A binder for this site on an ATP-cone domain-containing protein from the Patescibacteria group faces a mixed chemical problem. Lysines and acidic residues crowd together on short strands and loops, interrupted by leucine, valine and methionine. Covering this surface means displacing water from charged groups, a cost that new contacts have to repay.

The target sequence is: MYKVEKKDGTLEDFDRGKIINGAARAGASPEEAEKIADAIETWLPTAAKDNVVNSMVIRTKGLEVFRSLNPEAAAKFESYKKPEA

The starting antibody Fv is: VH: DVQLQESGPSLVKPSQTLSLTCSVTGDSIRDGSWSWIRKFPGNRLEYMGFVNFEGESYYNPSLKSRISITRDTSKNQYYLDLNSVTTEDTATYYCANTMLRYWGQGTLVTVSA VL: DIVLTQSPATLSVTPGNSVSLSCRASQSVSDKLHWYQQKSHESPRLLIKYASERESGIPSRFSGSGSGTDFTLSINSVETEDFGMYFCQQSQSSPFTFGGGTKLEIK

Here is the predicted structure of the unmutated complex.
């Protein structure tokens, strides 16, 4: 299982549900939210070091996919104070 | 592979600031989190704090008023400043990534008049 | 802070015998408990991560078990190169903390 390094140095298990919920709060459709989560999960093996990826790198990747699917919702998501994994 | 190396003085006088540098090779520090750990005489380890992948610093509360950890991504280095040292700060100081997989060799710093 | 209590403080063993080292956390650290070996004049070396995952390059005689508050490092058939200090460390919550260590010495 992949781990996510948070800003405070703690590690959490990767949770695709957090990605989906964050996208939905920003206005993504259920299909768009699932696609974002799928893209992140597919990319994780290439980004992780020792099965760990930091939350900033996940946010950057997620935002890239989000912009390609729903630019308006992605802009709303980008305005949040801190990233979620 | 990632390598870390501490540098700085081995002797510091009480009340002065202990300043150390960690040089990192083999990867960029930009996307990682980087910590300082010290080992006191008697084999007690203390996690002093770290600077995270966004450049924000987190400190052990026992040191919060005296410690500063910063980084310079252009030099691929990060730093420890510990103010107002006493003889109780005598320890071997290690730099390491926050997951403590990669460690420097350690540098003994003695605080003595 | 989460306090990690290691026991025993010193463990004397004849090479070839097996030992277990204990680490107890003052509150749950889930699986975020890691084990390190430190020999004289060396930096700590990661042995076991996430309670039970052996780090690459670590001999199979080392194993870890436990979750929550009670953790064990086991060394089967101790070799003379194994003596030194052993520390547990938690990464569940800041500040991250170490146990007081167990000294493994050759009997």
């Amino acid at each position: 299982m992949y781990k996510v390094e948070k800003k405070d140095g703690t590690l959490e298990d990767f949770d695709r549900g957090k990605i989906i919920n964050g996208a939905a709060r920003a206005g993504a459709s259920p299909e768009e939210a699932e696609k974002i989560a799928d893209a992140i999960e597919t990319w994780l093996p290439t980004a992780a070091k020792d099965n760990v990826v930091n939350s900033m790198v996940i946010r950057t990747k997620g935002l890239e996919v989000f912009r390609s699917l729903n630019p308006e919702a992605a802009a709303k998501f980008e305005s949040y104070k801190k990233p979620e994994a | 592979d990632v390598q870390l190396q501490e540098s700085g003085p081995s002797l510091v006088k009480p009340s002065q600031t202990l300043s150390l540098t960690c040089s990192v090779t083999g990867d960029s520090i930009r996307d990682g989190s980087w910590s300082w750990i010290r080992k006191f005489p008697g084999n007690r380890l203390e996690y002093m704090g770290f600077v995270n992948f966004e450049g924000e610093s987190y400190y052990n509360p026992s040191l919060k008023s005296r410690i500063s950890i910063t980084r310079d991504t252009s030099k691929n280095q990060y730093y420890l400043d510990l103010n107002s040292v006493t003889t109780e700060d005598t320890a071997t100081y290690y730099c390491a990534n926050t997951m403590l997989r990669y460690w420097g060799q350690g540098t003994l710093v003695t605080v003595s008049a | 802070d989460i306090v990690l209590t290691q026991s025993p403080a010193t463990l004397s063993v004849t090479p070839g015998n097996s030992v277990s080292l204990s680490c107890r956390a003052s509150q749950s650290v889930s699986d975020k408990l890691h084990w390190y070996q430190q020999k004289s004049h060396e930096s700590p070396r990661l042995l076991i991560k996430y309670a039970s995952e052996r780090e690459s390059g670590i001999p199979s005689r080392f194993s870890g078990s436990g979750s929550g508050t009670d953790f064990t490092l086991s060394i089967n058939s101790v070799e003379t190169e194994d003596f030194g200090m052993y520390f547990c460390q938690q990464s569940q919550s800041s500040p991250f903390t170490f146990g007081g260590g167990t000294k493994l010495e050759i009997k």

Every structure here is modeled, so each effect on binding is a prediction and not a measurement. Binder residues are marked HC (heavy chain) or LC (light chain) and numbered sequentially along each chain; unmarked residues belong to the target. Each candidate is compared with the parent sequence, the best design up to that point.

## Candidate 1

If we swap in D to E at HC position 31, is the binder predicted to hold the target any differently? Not really; it fares about the same, and the parent sequence stays. Both residues make a backbone hydrogen bond with N54, which suggests that the extra side-chain length matters little.

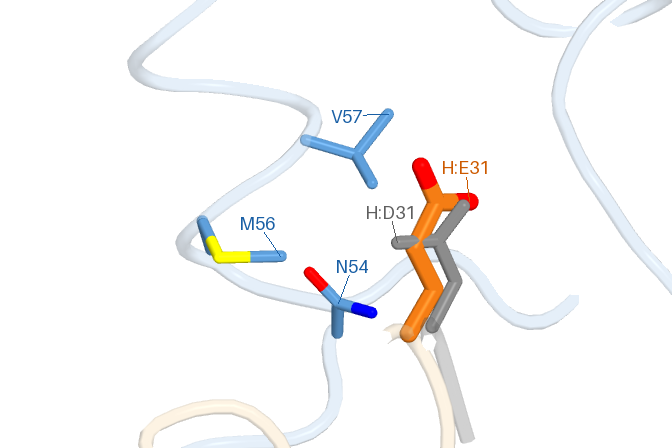
HC D to E at position 31 near target N54, M56 and V57, with the old side chain gray, the new one orange and target residues blue. Here and below, any dashes link polar atoms that lie close in one sampled model; some don't hold up in repeat predictions, and the text doesn't count them.

## Candidate 2

True or false: R to D at HC position 101 would boost predicted affinity. False; it goes down. The arginine lies against D50 and forms a salt bridge, whereas the mutant cannot be placed reliably on the target. Replacing an attraction with two facing negative charges is the likely cause.

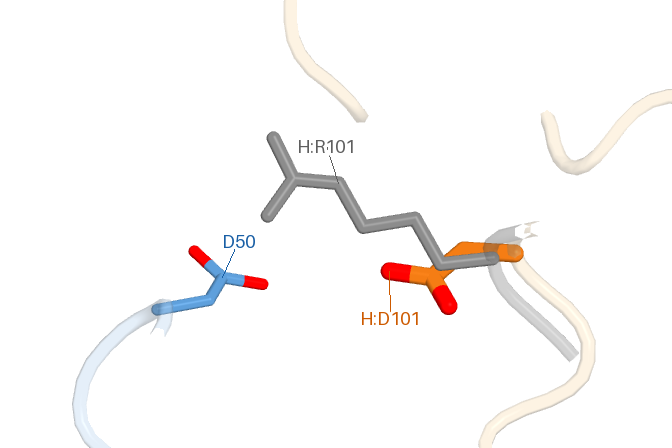
HC R to D at position 101, with target D50.

## Candidate 3

Is S to R at HC position 33 likely to gain or lose affinity? It is predicted to lose it. The serine hydrogen-bonds to E5, and with arginine no dependable binding arrangement emerges. A positive charge might seem a natural partner for glutamate, but this spot probably lacks room for so long a side chain.

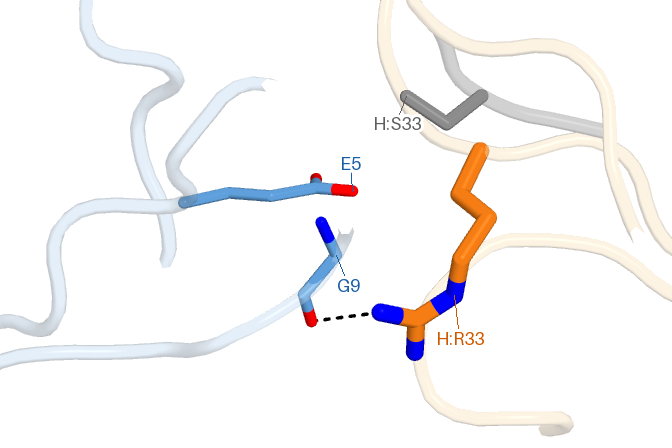
HC S to R at position 33, with target E5 and G9.

## Candidate 4

Take M to S at HC position 99, R to K at HC position 101, P to L at LC position 95 and F to L at LC position 96: does the set favour binding or disfavour it? The prediction disfavours it.

In the parent sequence, HC M99 touches E5 and L11, HC R101 pairs with D50, and LC F96 covers G9 and T10; LC P95 has no lasting contact. The candidate's placement is uncertain. Lost nonpolar surface may contribute, but no single mutation can be blamed from this result.

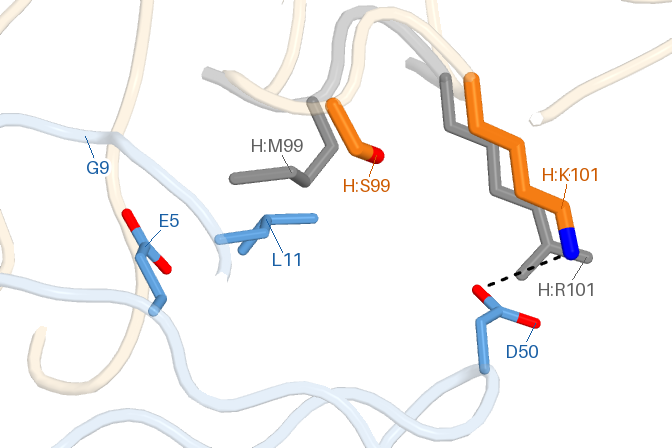
HC R to K at position 101 and M to S at position 99, with target E5, G9, L11 and D50.

## Candidate 5

Is F to L at LC position 96, on its own, enhancing, neutral or detrimental for predicted affinity? Detrimental. The ring rests against G9 and T10, and leucine leaves the model unsure of the complex. Glycine exposes the backbone, which a flat ring probably covers better than a branched chain. This mutation could be enough to account for the previous loss.

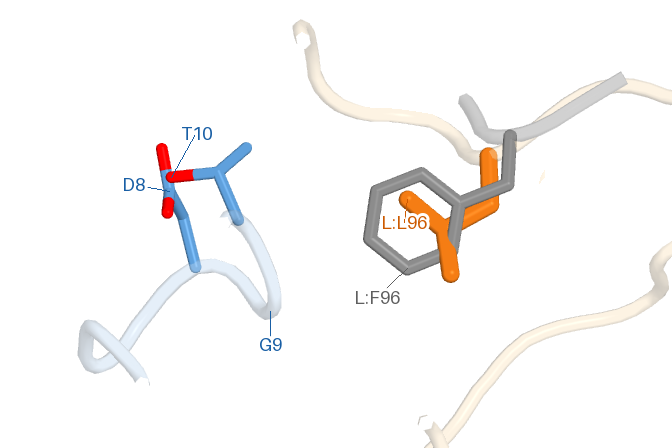
LC F to L at position 96, with target D8, G9 and T10.

## Candidate 6

With N to D at HC position 52, does the modeled grip change? Yes, it weakens greatly. The asparagine touches K7 and hydrogen-bonds to its backbone; the aspartate version finds no convincing fit. An amide can donate a hydrogen bond and a carboxylate cannot, which may matter more than the attraction to a nearby lysine.

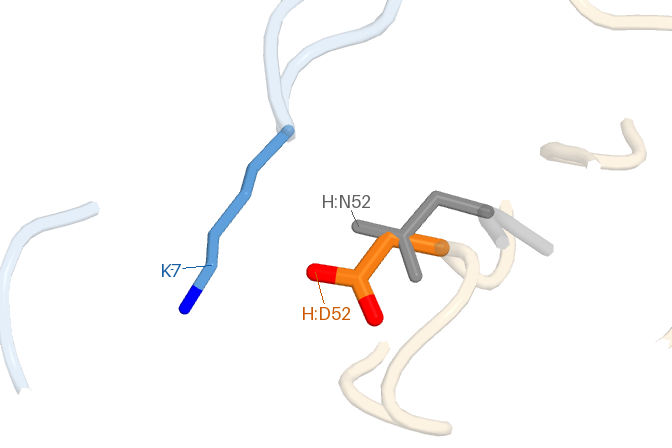
HC N to D at position 52, with target K7.

## Candidate 7

True or false: F to Y at LC position 96 would raise predicted affinity. False; it falls. Tyrosine keeps the ring that meets G9 and T10, yet the complex becomes uncertain. The added hydroxyl may be crowded or lack a partner. Together with the leucine result, this suggests a need for phenylalanine's particular shape and nonpolar edge.

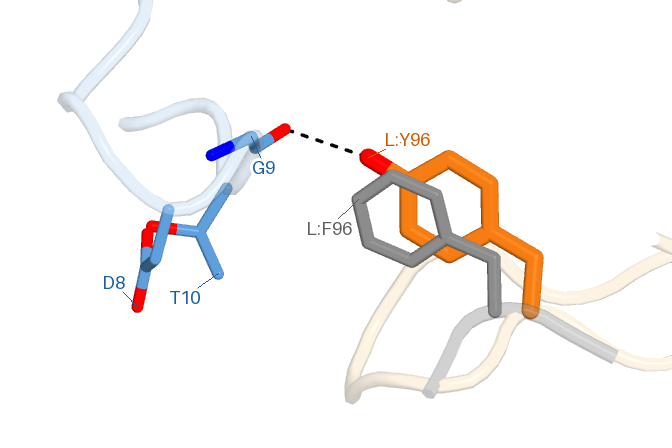
LC F to Y at position 96, with target D8, G9 and T10.

## Candidate 8

Consider G to T at HC position 32, E to V at HC position 54, R to K at HC position 101 and P to I at LC position 95: is a gain or loss of affinity likely? A gain is predicted, and all four enter the parent sequence.

HC V54 gives up the glutamate's salt bridge with K7 but lies against both K7 and M56, plausibly suiting their hydrocarbon portions. HC K101 keeps the salt bridge with D50, HC T32 grazes E5 where glycine had no steady contact, and LC position 95 still has none.

Elsewhere, E5 gains a backbone hydrogen bond with HC S33 and contact with HC T98. HC M99 leaves L11, and K3 loses both its salt bridge with LC D31 and its like-charged neighbour LC K32. The credit belongs to the set as a whole.

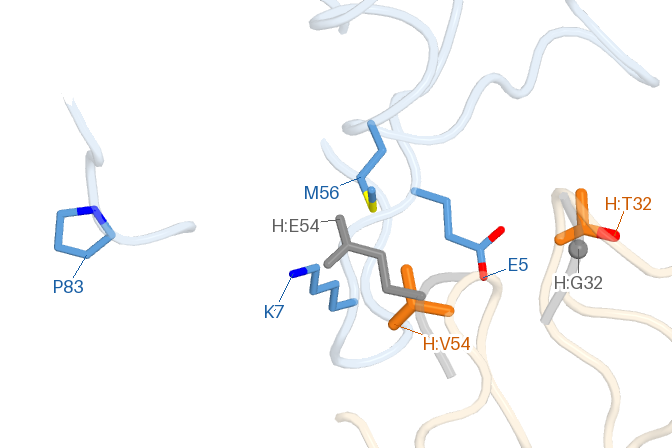
HC E to V at position 54 and G to T at position 32, with target E5, K7, M56 and P83.

## Candidate 9

In this new parent sequence, does N to D at HC position 52 favour binding or disfavour it? It is again predicted to disfavour it strongly. The asparagine's hydrogen bond to the K7 backbone gives way to an unresolved complex. With the neighbouring HC E54 now gone, repulsion from that acid is an unlikely explanation, and the missing amide looks more important.

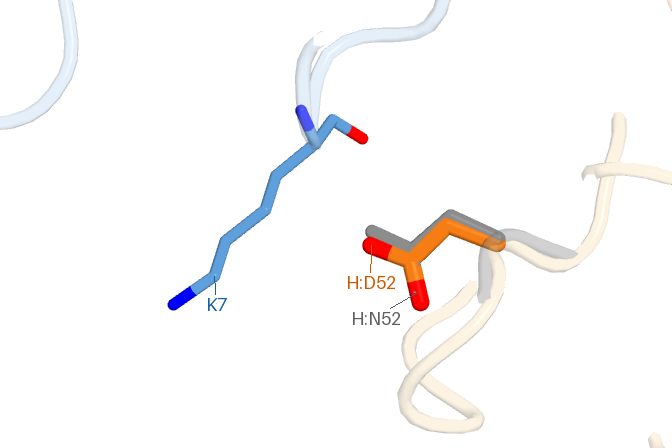
HC N to D at position 52, laid onto the earlier design's pose, with target K7.

## Candidate 10

How should F to L at HC position 53 be classed: enhancing, neutral or detrimental? Strongly detrimental to predicted affinity. The phenylalanine reaches across E5, K6, K7, N54 and M56, while the leucine version has no trustworthy placement. Leucine is also hydrophobic, so the ring's breadth and flatness are probably what this patch requires.

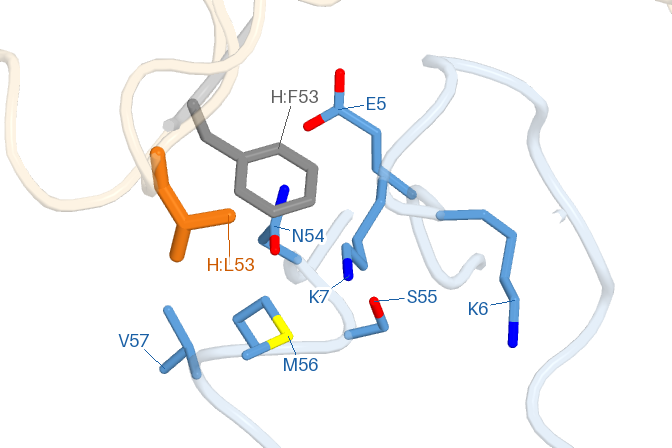
HC F to L at position 53, with target E5, K6, K7, N54 and M56.

## Candidate 11

If we swap in T to R at HC position 98, does the predicted hold change? Yes, it improves, and the arginine is carried forward. Threonine touches E5; arginine instead lies against G9 and hydrogen-bonds to its backbone. Its length and donor groups appear well suited to that exposed main chain.

Around it, HC M99 regains L11, HC D31 meets M56 and LC K32 bonds to the L11 backbone. A few contacts lapse, including the backbone bond between HC S33 and E5.

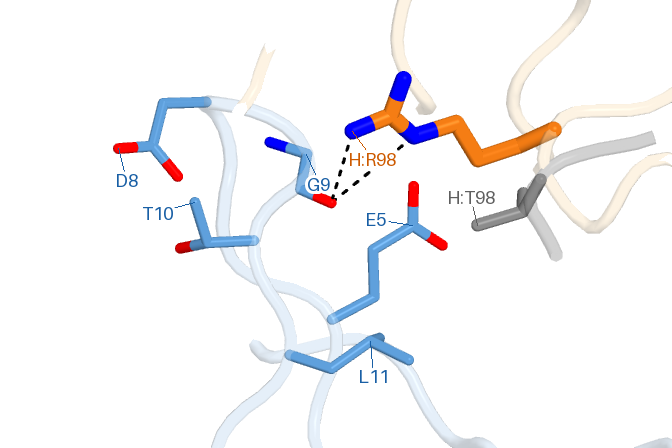
HC T to R at position 98, with target E5, D8, G9, T10 and L11.

## Candidate 12

True or false: S to G at HC position 33 would boost predicted affinity. True; it goes up, and glycine joins the parent sequence. The serine's hydrogen bond to E5 is replaced by a backbone bond, and HC T32 now bonds to E5 too, although LC K32 and LC Y50 lose touch with L11. Removing the side chain may let the loop settle closer around the glutamate, consistent with arginine's poor showing here.

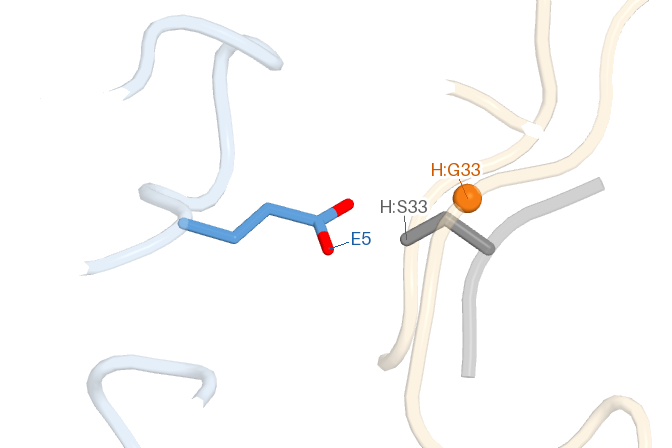
HC S to G at position 33, with target E5.

## Candidate 13

Four HC mutations come together: F to N at position 53, V to Y at 54, R to H at 98 and Y to H at 102. Is affinity likely to rise or fall? It is predicted to fall sharply.

The set replaces the broad ring contact, the valine against K7 and M56, the arginine bonded to G9 and a tyrosine that hydrogen-bonds to D50. No credible complex results. Losing HC F53 is a reasonable suspect after the leucine result, but the effects cannot be separated.

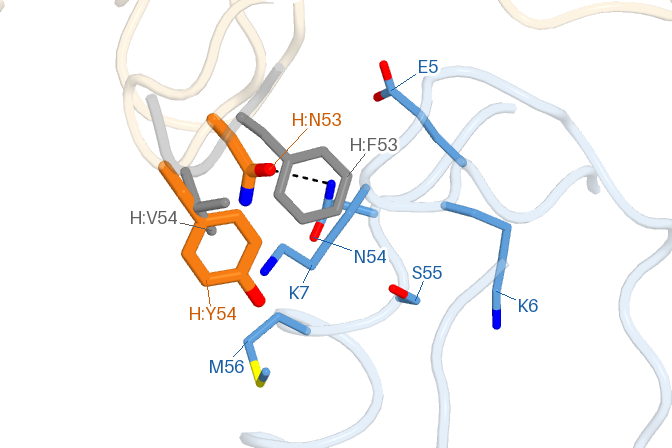
HC F to N at position 53 and V to Y at position 54, with target E5, K6, K7, N54 and M56.

## Candidate 14

Does Y to K at LC position 50 favour binding or disfavour it? The model disfavours it. Both side chains touch K3, but lysine brings a positive charge close to the target's own. Tyrosine presumably offers the contact without the repulsion.

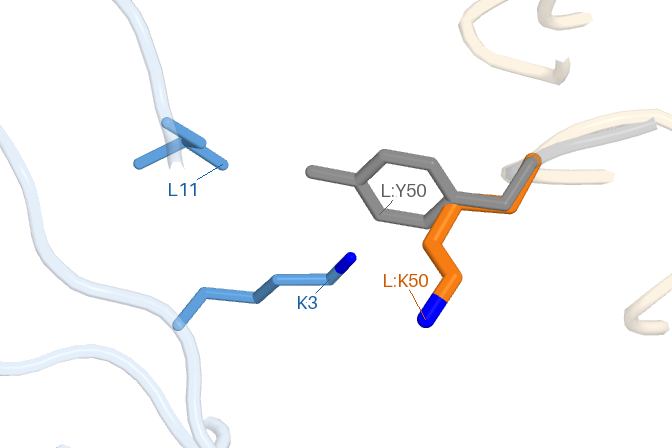
LC Y to K at position 50, with target K3 and L11.

## Candidate 15

Classify this combination as enhancing, neutral or detrimental: F to Y at HC position 50, E to P at HC position 56, Y to H at HC position 58 and S to Y at LC position 93. It is strongly detrimental to predicted affinity.

The binder moves to a different pose. Previously, HC F50 covers D8 and G9, HC Y58 meets K7 and D8, and HC E56 and LC S93 brush K7 and T10 respectively. Now HC Y50 sits at D38, HC P56 and HC H58 at T42, and LC Y93 faintly at R16. The set seems to spoil recognition of the K7 to G9 turn, though no one mutation is isolated.

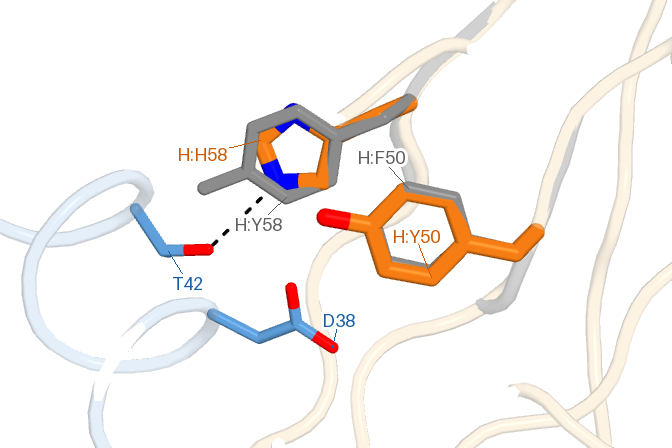
HC Y to H at position 58 and F to Y at position 50, with the old binder laid onto the new pose beside target D38 and T42.

## Candidate 16

With S to A at LC position 93, is the predicted hold any different? Not really, so the serine stays. Either residue only skims T10, suggesting that the hydroxyl contributes little. A salt bridge appears between HC D31 and K49 without a clear benefit.

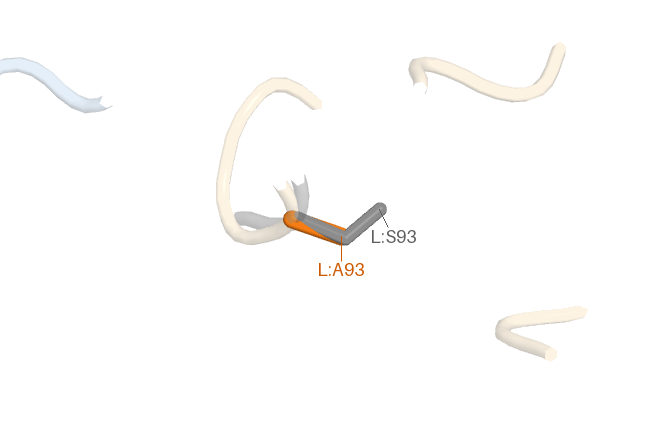
LC S to A at position 93, with no target residue close enough to be drawn.

## Candidate 17

True or false: M to I at HC position 99 would increase predicted affinity. True, and the isoleucine is kept. Methionine rests against L11 and V52, whereas isoleucine makes only light contact with those residues and D50. HC R98 gains contact with E5. The contacts do not clearly explain the gain, though a less flexible side chain might steady the loop.

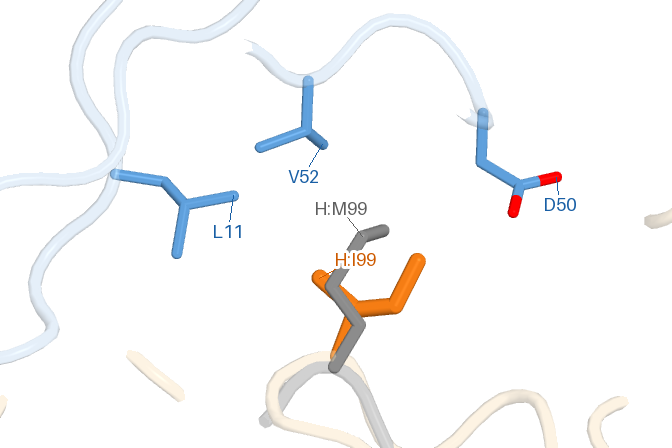
HC M to I at position 99, with target L11, D50 and V52.

## What the target asks of a binder

Candidate 17 is the best design overall, predicted to bind far better than the start and with a confidently modeled interface. It carries the mutations from candidates 8, 11, 12 and 17.

Its sequence is: VH: DVQLQESGPSLVKPSQTLSLTCSVTGDSIRDTGWSWIRKFPGNRLEYMGFVNFVGESYYNPSLKSRISITRDTSKNQYYLDLNSVTTEDTATYYCANRILKYWGQGTLVTVSA VL: DIVLTQSPATLSVTPGNSVSLSCRASQSVSDKLHWYQQKSHESPRLLIKYASERESGIPSRFSGSGSGTDFTLSINSVETEDFGMYFCQQSQSSIFTFGGGTKLEIK

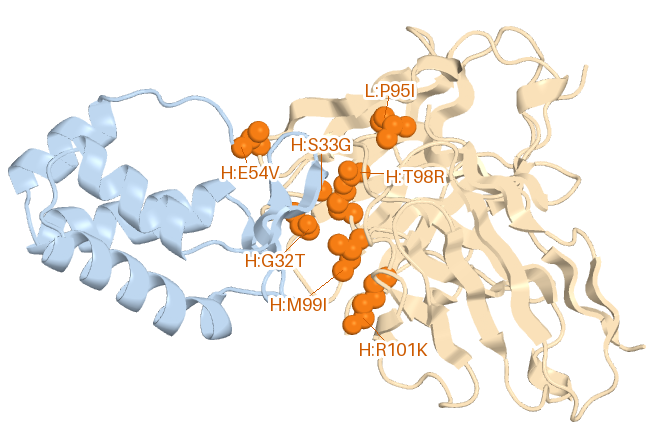
The whole final complex, with the target pale blue, the binder pale orange and side chains that differ from the start as orange spheres.

The predictions favor a close fit around the stretch from E5 to G9. That means phenylalanine at HC position 53, a neutral amide at HC position 52 for the K7 backbone, and arginine at HC position 98 reaching G9. Glycine at HC position 33 lets the backbone meet E5, with HC T32 alongside. HC F50, HC V54 and HC Y58 add contact around the turn, though none is tested alone.

At the edges, the models favor a positive residue at HC position 101 opposite D50, isoleucine at HC position 99 and tyrosine over lysine at LC position 50 beside K3. Phenylalanine is preferred at LC position 96, while HC position 31 and LC position 93 tolerate the conservative changes tried.

The predictions argue against like charges facing D50 or K3, bulk at HC position 33, an acid at HC position 52, and leucine in place of the rings at HC position 53 or LC position 96. Even on this highly charged surface, an opposite charge appears to help only where its shape and hydrogen bonding also fit.